Designing a minibinder against a cyanobacterial DUF721 protein

The starting design is an 88-residue helical minibinder that the modelling cannot seat reliably on its target, a DUF721 domain-containing protein from Cyanophyceae. Every structure and outcome here is a computational prediction, and none comes from an assay.

Target sequence: MSLDFTVDDLAVLEQYQIERLLSLFADTLPFCCLNHCKNQLTIHCSEPWIVDELLAQIDQLRCAVKVVMGVKKISIRFAQEEIYKTLTTPHPKKRLVKILH

Starting design: SSSSFFERLAKNIDNDDAYKKLIEAFAEKRGIKISEEQLKRFVKNLKKIAKDYLKKNGKSGSSSSSERAFAEAFNDFLLEIADEADDN

Predicted complex (target, then binder):
């Protein structure tokens, strides 16, 4: 019975989480490198305009990251610097994420 | 890409220990604590999602859209686990 799940199996689930998040922010996040460690999602932006767009939608991003990935913190970085850090929404209205579907 | 993982979930529908280990691994990776009562309920619910997938797709009817819908339902449930534990 080869039924044990591995760290690689959790990476498959995380890939689906990332793909769902990318689809919700299709104009920005696909041009970023996303790193998830414990309770934080780090977004490495390739261009300054992406930072501006993410900040313009920060409340939606805070909600979607909590709903889709369940992490508590977001770090937005550009050029090896942390531009912005925030907490995700503690009790998100999941209807906003469903509407974005 | 990930069909062997979902096939293993479905083929092990009667193996509660495999589902418990998956939920425990997820909880450990996220730094959350799950009670024994929560764990039993989560295994039951996760197996229901897997059974619904098998019922819809059968042996040879699987498609990429069906796999994505299953993965999204599975993920949504895992994230409900994390949200419930966070309220502790």
């Amino acid at each position: 019975m080869s039924l044990d799940f591995t760290v690689d199996d959790l990476a498959v689930l995380e890939q689906y989480q990332i793909e769902r998040l990318l689809s919700l922010f299709a104009d920005t996040l696909p041009f970023c490198c996303l790193n998830h460690c414990k309770n934080q999602l780090t977004i490495h932006c390739s261009e300054p305009w992406i930072v501006d767009e993410l900040l313009a939608q920060i409340d939606q991003l805070r909600c979607a990251v909590k709903v889709v990935m369940g992490v508590k913190k977001i770090s937005i970085r550009f050029a090896q610097e942390e531009i912005y850090k925030t907490l995700t929404t503690p009790h998100p209205k999941k209807r906003l994420v469903k509407i974005l579907h | 890409s990930s069909s062997s993982f979902f096939e293993r979930l479905a083929k092990n529908i009667d193996n509660d220990d495999a589902y418990k280990k998956l939920i425990e691994a997820f909880a450990e990776k996220r730094g959350i604590k799950i009670s024994e009562e929560q764990l039993k309920r989560f295994v039951k619910n996760l197996k229901k999602i897997a059974k619904d997938y098998l019922k819809k797709n059968g042996k040879s009817g699987s498609s990429s859209s069906s796999e994505r819908a299953f993965a999204e339902a599975f993920n949504d449930f895992l994230l409900e686990i994390a949200d419930e534990a966070d309220d502790n």

Each round edits the template, meaning the best binder so far, and is judged against it.

1. Problem: Only edits that improve predicted binding are worth keeping. Does A71M+D87N qualify? Solution: It qualifies; predicted binding goes up. The binder now has a defined position, with Met71 in its fourth helix resting against target Val12, Leu13 and Tyr16. Asn87 finds no lasting partner. A long, nonpolar methionine plausibly reaches a greasy patch that alanine cannot, though the edits are not tested apart. Both enter the template.

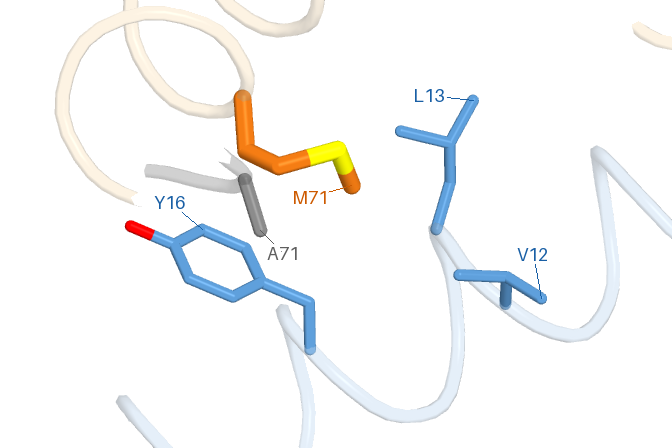
A71M beside target Val12, Leu13 and Tyr16, with the old side chain gray, the new one orange and target residues blue. Only one of the repeated predictions is pictured each time, with dashes for its possible hydrogen bonds; the description keeps to bonds found in a majority of the models.

2. Problem: Is L22F+R30D predicted to be the better binder? Solution: No, predicted worse. In the template's second helix, Leu22 touches target Leu10, while Arg30 hydrogen-bonds to the backbone of target Met69 and Gly70. The variant has no dependable placement. Aspartate is short and cannot donate those bonds, and phenylalanine may be too bulky, so either could be responsible. The template stays.

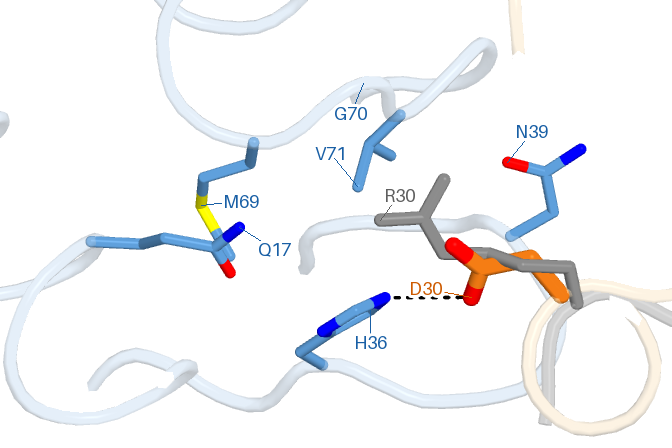
R30D near target Met69, Gly70 and Val71.

3. Problem: Rate the predicted effect of L9K+F26T+L79K: helps, hurts or neutral? Solution: It hurts badly. Binder Leu79 had lain against target Val68 and Met69, Phe26 had grazed target Leu10, and Leu9 had no regular partner. Now the binder fails to settle anywhere. Making all these hydrophobic residues polar or charged could spoil the interface, the binder's own core, or both. None is kept.

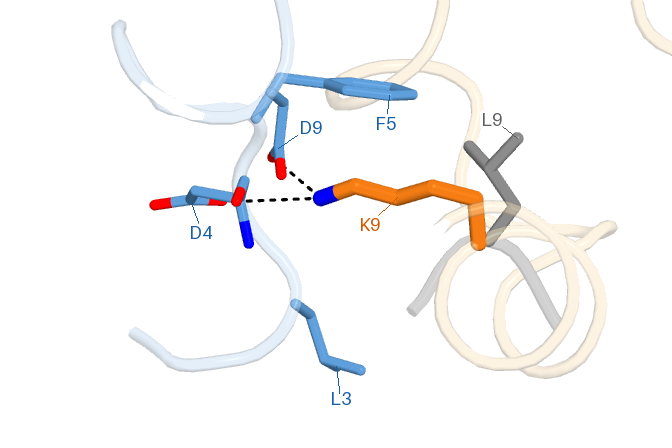
L9K near target Leu3, Asp4, Phe5 and Asp9.

4. Problem: Does R8K+K29S+R30M earn a place by raising predicted binding? Solution: It doesn't; predicted binding is flat. Lys8, in the first helix, keeps arginine's salt bridge to target Asp9 and adds a hydrogen bond to the target's Asp4 backbone. Ser29 forfeits lysine's bridge to target Glu14. Met30 gives up arginine's hydrogen bonds, lies against target Gly70 and Val71, and bonds through its backbone to target Asn39. Gains and losses may cancel, and the template stands.

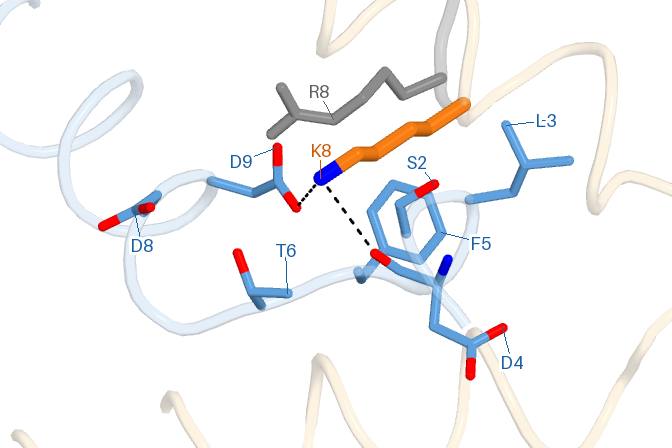
R8K with target Leu3, Asp4, Phe5 and Asp9.

5. Problem: Is R8K+R30M+N75T expected to outdo the template? Solution: Yes, predicted better. The binder shifts, and Lys8 again engages target Asp4 and Asp9. Met30 meets target Glu14, Met69 and Gly70, with a backbone hydrogen bond to target Lys66. Thr75 preserves asparagine's hydrogen bond to target Gln17 and also leans on target Arg20. Comparison with round 4 points to gaining Thr75, retaining Lys29, or both. All three edits go forward.

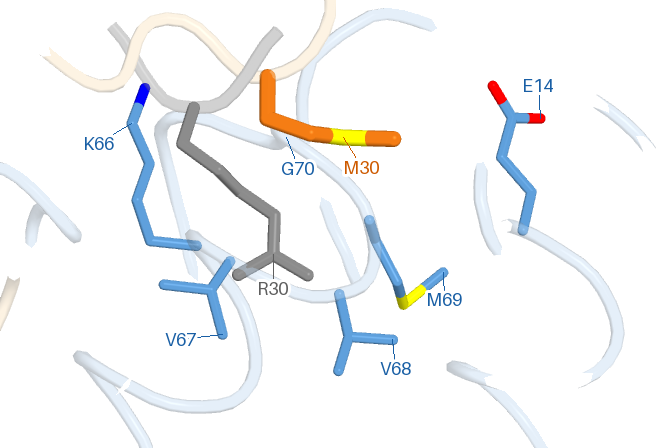
R30M near target Glu14, Lys66, Met69 and Gly70, with the old binder laid onto the new pose.

6. Problem: Does S2E+F74I help, hurt or leave predicted binding alone? Solution: It hurts. Ser2, in the binder's opening loop, rested on target Tyr16, whereas Glu2 only brushes that ring and target Val12. Ile74 still meets target Leu13, as phenylalanine did. The binder moves, and its Asp86 gains salt bridges while its Leu79 leaves target Val67 for Met69. A charge beside a nonpolar patch or a smaller residue at 74 might explain the decline. Neither edit stays.

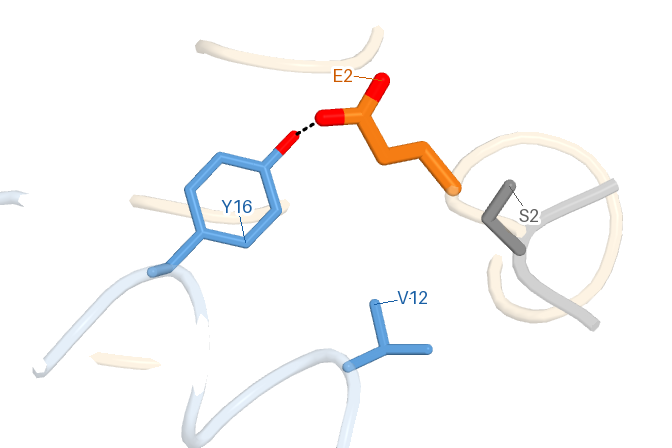
S2E beside target Val12 and Tyr16.

7. Problem: If only predicted gains count, does N12M+F74L qualify? Solution: It doesn't; predicted binding falls sharply. Binder Asn12 had hydrogen-bonded to the backbone of target Leu3, and Phe74 had covered target Leu13. The variant cannot be placed with any certainty. Both replacements of Phe74 have now fared poorly, suggesting that its broad ring matters, although each comes with another edit. The template is unchanged.

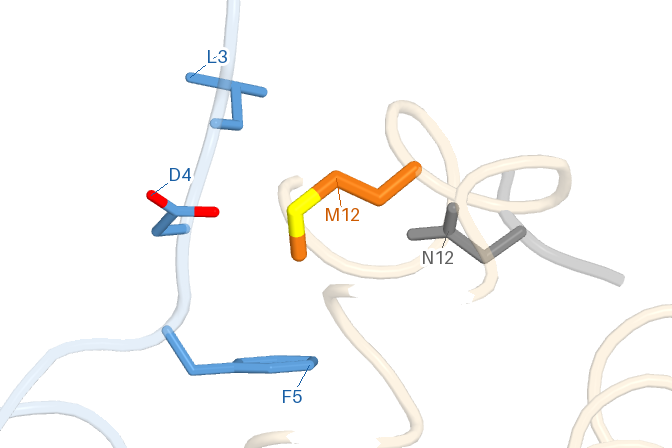
N12M near target Leu3, Asp4 and Phe5.

8. Problem: Is K8R+K11Y+K29R predicted to bind better? Solution: No, predicted worse. Arg8 holds the salt bridge to target Asp9 but loses lysine's hydrogen bond to the target's Asp4 backbone. Tyr11 extends lysine's contact with target Leu3 to Met1, and Arg29 still pairs with target Glu14 while adding Leu10. The lost hydrogen bond is a possible cause, since the other contacts look intact. The template keeps its lysines.

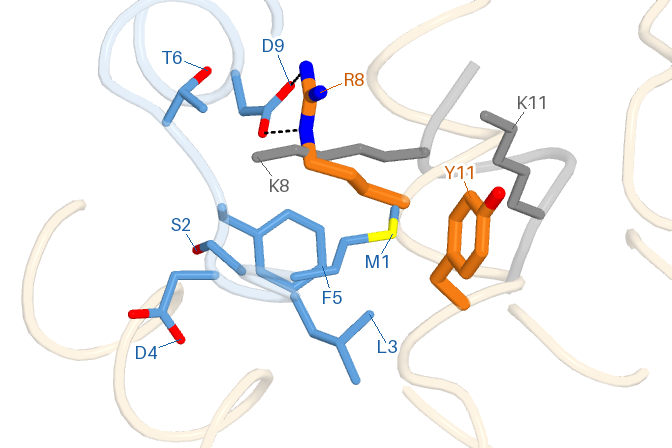
K8R and K11Y with target Met1, Leu3, Asp4, Phe5 and Asp9.

9. Problem: How does A25L+L79I rate in the prediction? Solution: It helps. Ala25, in the second helix, touched only target Leu10, but leucine also reaches target Phe5 and Thr6. Ile79 stays against target Ala64 and Val67 while letting go of Cys63, and binder Met30 moves from target Gly70 to Val67. Fuller nonpolar coverage around the target's Phe5 is a reasonable explanation, though the branched isoleucine may contribute. Both join the template.

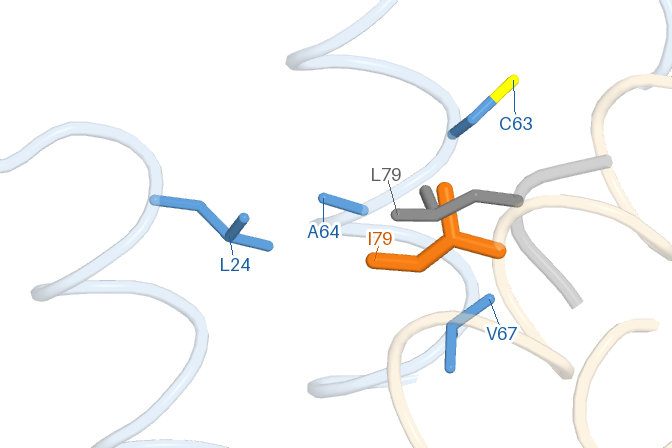
L79I among target Leu24, Cys63, Ala64 and Val67.

10. Problem: Does S1V+L78H clear the bar of improved predicted binding? Solution: It doesn't; predicted binding goes down. The binder's first residue skims target Val12 either way. Leu78 sat against target Val67, but in a shifted pose His78 hydrogen-bonds to target Gln17 and the Met69 backbone. Binder Met30 also leaves Val67, and Arg68 loses its bridge to target Glu19. The new polar bonds apparently fail to repay these losses, and both edits are dropped.

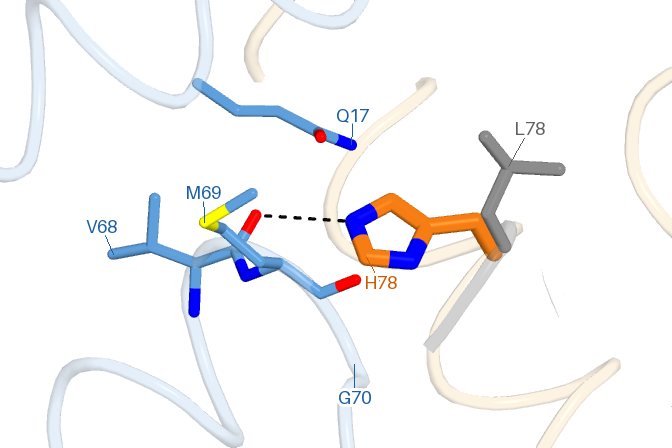
L78H near target Gln17, Met69 and Gly70, with the old binder laid onto the new pose.

11. Problem: Is the N12Q variant the better binder in the model? Solution: Yes, predicted better. Asparagine's hydrogen bond to the target's Leu3 backbone gives way to glutamine lying against that residue. Binder Leu9 and Ala18 also gather around target Leu3, while Lys11 releases it. This lone edit earns the credit, perhaps because a longer but still polar side chain seats the target's N-terminal loop more comfortably. Gln12 is carried forward.

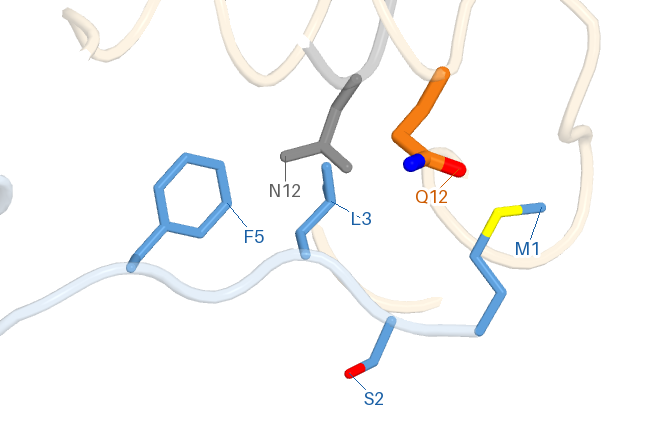
N12Q beside target Leu3 and Phe5.

12. Problem: Rate M30F+E67V for predicted binding: helps, hurts or neutral? Solution: It hurts severely. Phe30 keeps methionine's contact with target Val67 and spreads onto Met69 and Gly70. Binder Val67 meets target Tyr16, just as glutamate did, and binder Lys8 slips off target Phe5. These contacts do not explain so large a fall, which shows that touching more of the target need not pay. The template holds.

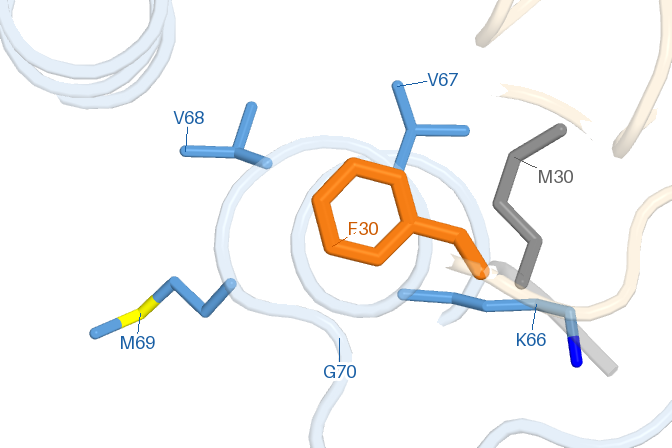
M30F near target Val67, Met69 and Gly70.

13. Problem: Would I32M+E72K be worth keeping for its predicted binding? Solution: It wouldn't; predicted binding drops steeply. In a binder loop, Ile32 scarcely reached target Lys66, whereas Met32 lies against target Val67. In the fourth helix, Glu72 formed a salt bridge with target Arg20, and Lys72 puts a positive charge beside that same arginine. Repulsion is the likeliest cause, although Met32 is not tested alone. Both edits are discarded.

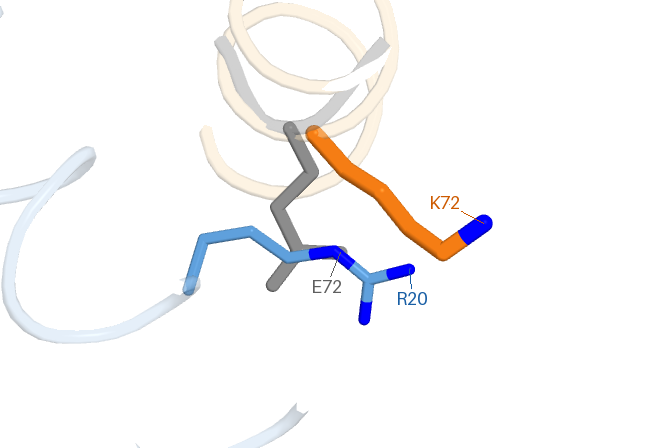
E72K beside target Arg20.

14. Problem: Is K40E+E72Q+D83E predicted to beat the template? Solution: Yes, predicted better. Position 40, in the third helix, has no consistent target partner before or after. Gln72 gives up the salt bridge but stays against target Arg20, so round 13 probably suffers more from repulsion than from losing that bridge. Glu83 settles onto target Cys63, which aspartate only grazed, and binder Ala82 joins it. All three edits enter the template.

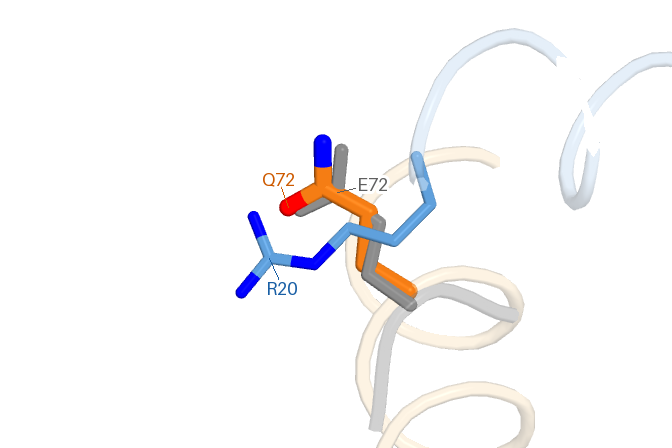
E72Q beside target Arg20.

15. Problem: Is E83D predicted to help, hurt or be neutral? Solution: It hurts. Asp83 makes only glancing contact with target Cys63, and binder Ala82 loses that residue, even as Asp86 gains a bridge to target Lys66. This single reversal shows that Glu83 contributes to the predicted binding. The charge is the same, so glutamate's extra methylene probably makes the fit easier. Glu83 stays.

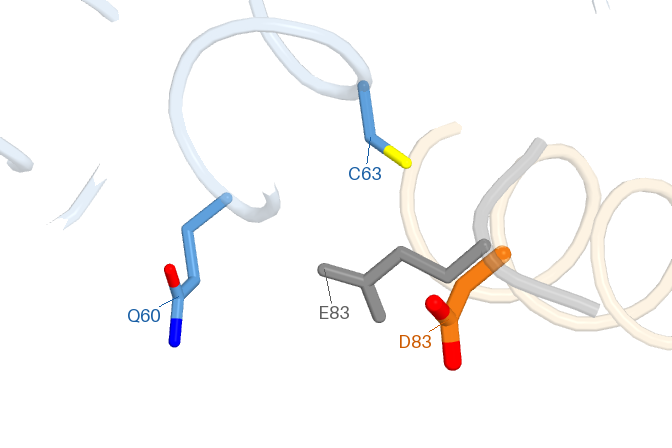
E83D near target Gln60 and Cys63.

16. Problem: Does L54V+E83D+D86M qualify as a predicted improvement? Solution: It doesn't; predicted binding declines. Position 54 has no stable target contact with either side chain, and this time Asp83 does reach target Cys63. Asp86 bridged to target Arg62, despite the like charge of target Asp59 nearby. Met86 trades that bridge for broad contact, including target Lys66, Thr88 and Pro90. Since E83D is unfavorable alone, methionine cannot be singled out for blame. The template remains.

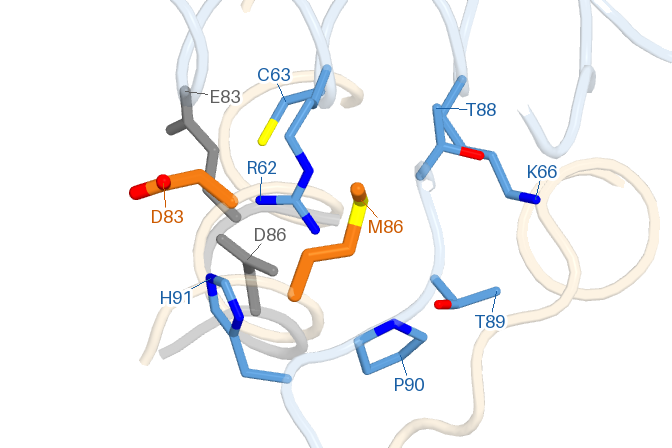
D86M and E83D with target Arg62, Cys63, Lys66, Pro90 and His91.

The best design is the template from round 14. It carries R8K+N12Q+A25L+R30M+K40E+A71M+E72Q+N75T+L79I+D83E+D87N, has a confidently modelled interface and is predicted to bind far better than the start.

Final design: SSSSFFEKLAKQIDNDDAYKKLIELFAEKMGIKISEEQLERFVKNLKKIAKDYLKKNGKSGSSSSSERAFMQAFTDFLIEIAEEADNN

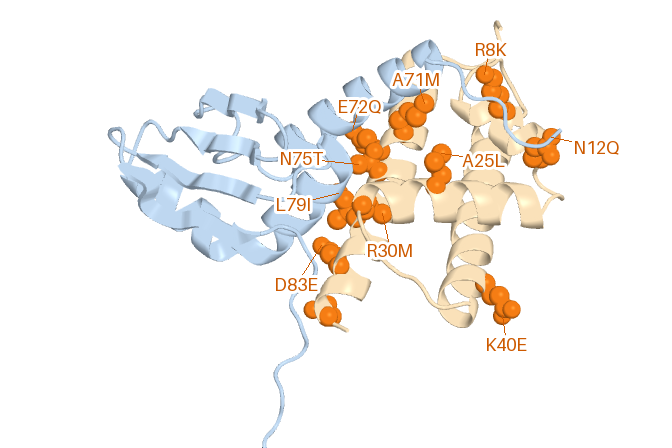
The whole final complex, with the target pale blue, the binder pale orange and side chains that differ from the start as orange spheres.

For this target, the predictions favor a nonpolar center with well-matched polar edges, supplied largely by the binder's fourth helix. Binder Met71 and Phe74, joined by Phe5 and Phe26, cover target Leu13, and Met71 also meets target Tyr16. Binder Met30, Leu78 and Ile79 surround target Val67, while Ala82 and the long side chain of Glu83 rest on target Cys63. The target's N-terminal loop is held by binder Lys8, Gln12 and Leu22.

At the edges, the modelled salt bridges pair binder Lys8 with target Asp9, binder Arg68 with target Glu19, binder Asp76 with target Arg20, and binder Asp86 with target Arg62. Neutral binder residues, Gln72 and Thr75, also suit the space beside that Arg20.

The predictions favor avoiding a positive charge at binder position 72, polar replacements at 26, 78 or 79, loss of the ring at 74, aspartate or phenylalanine at 30, and a shorter side chain at 83. Only the preferences for Gln12 and Glu83 rest on single edits; the rest are inferred from combined edits and modelled contacts.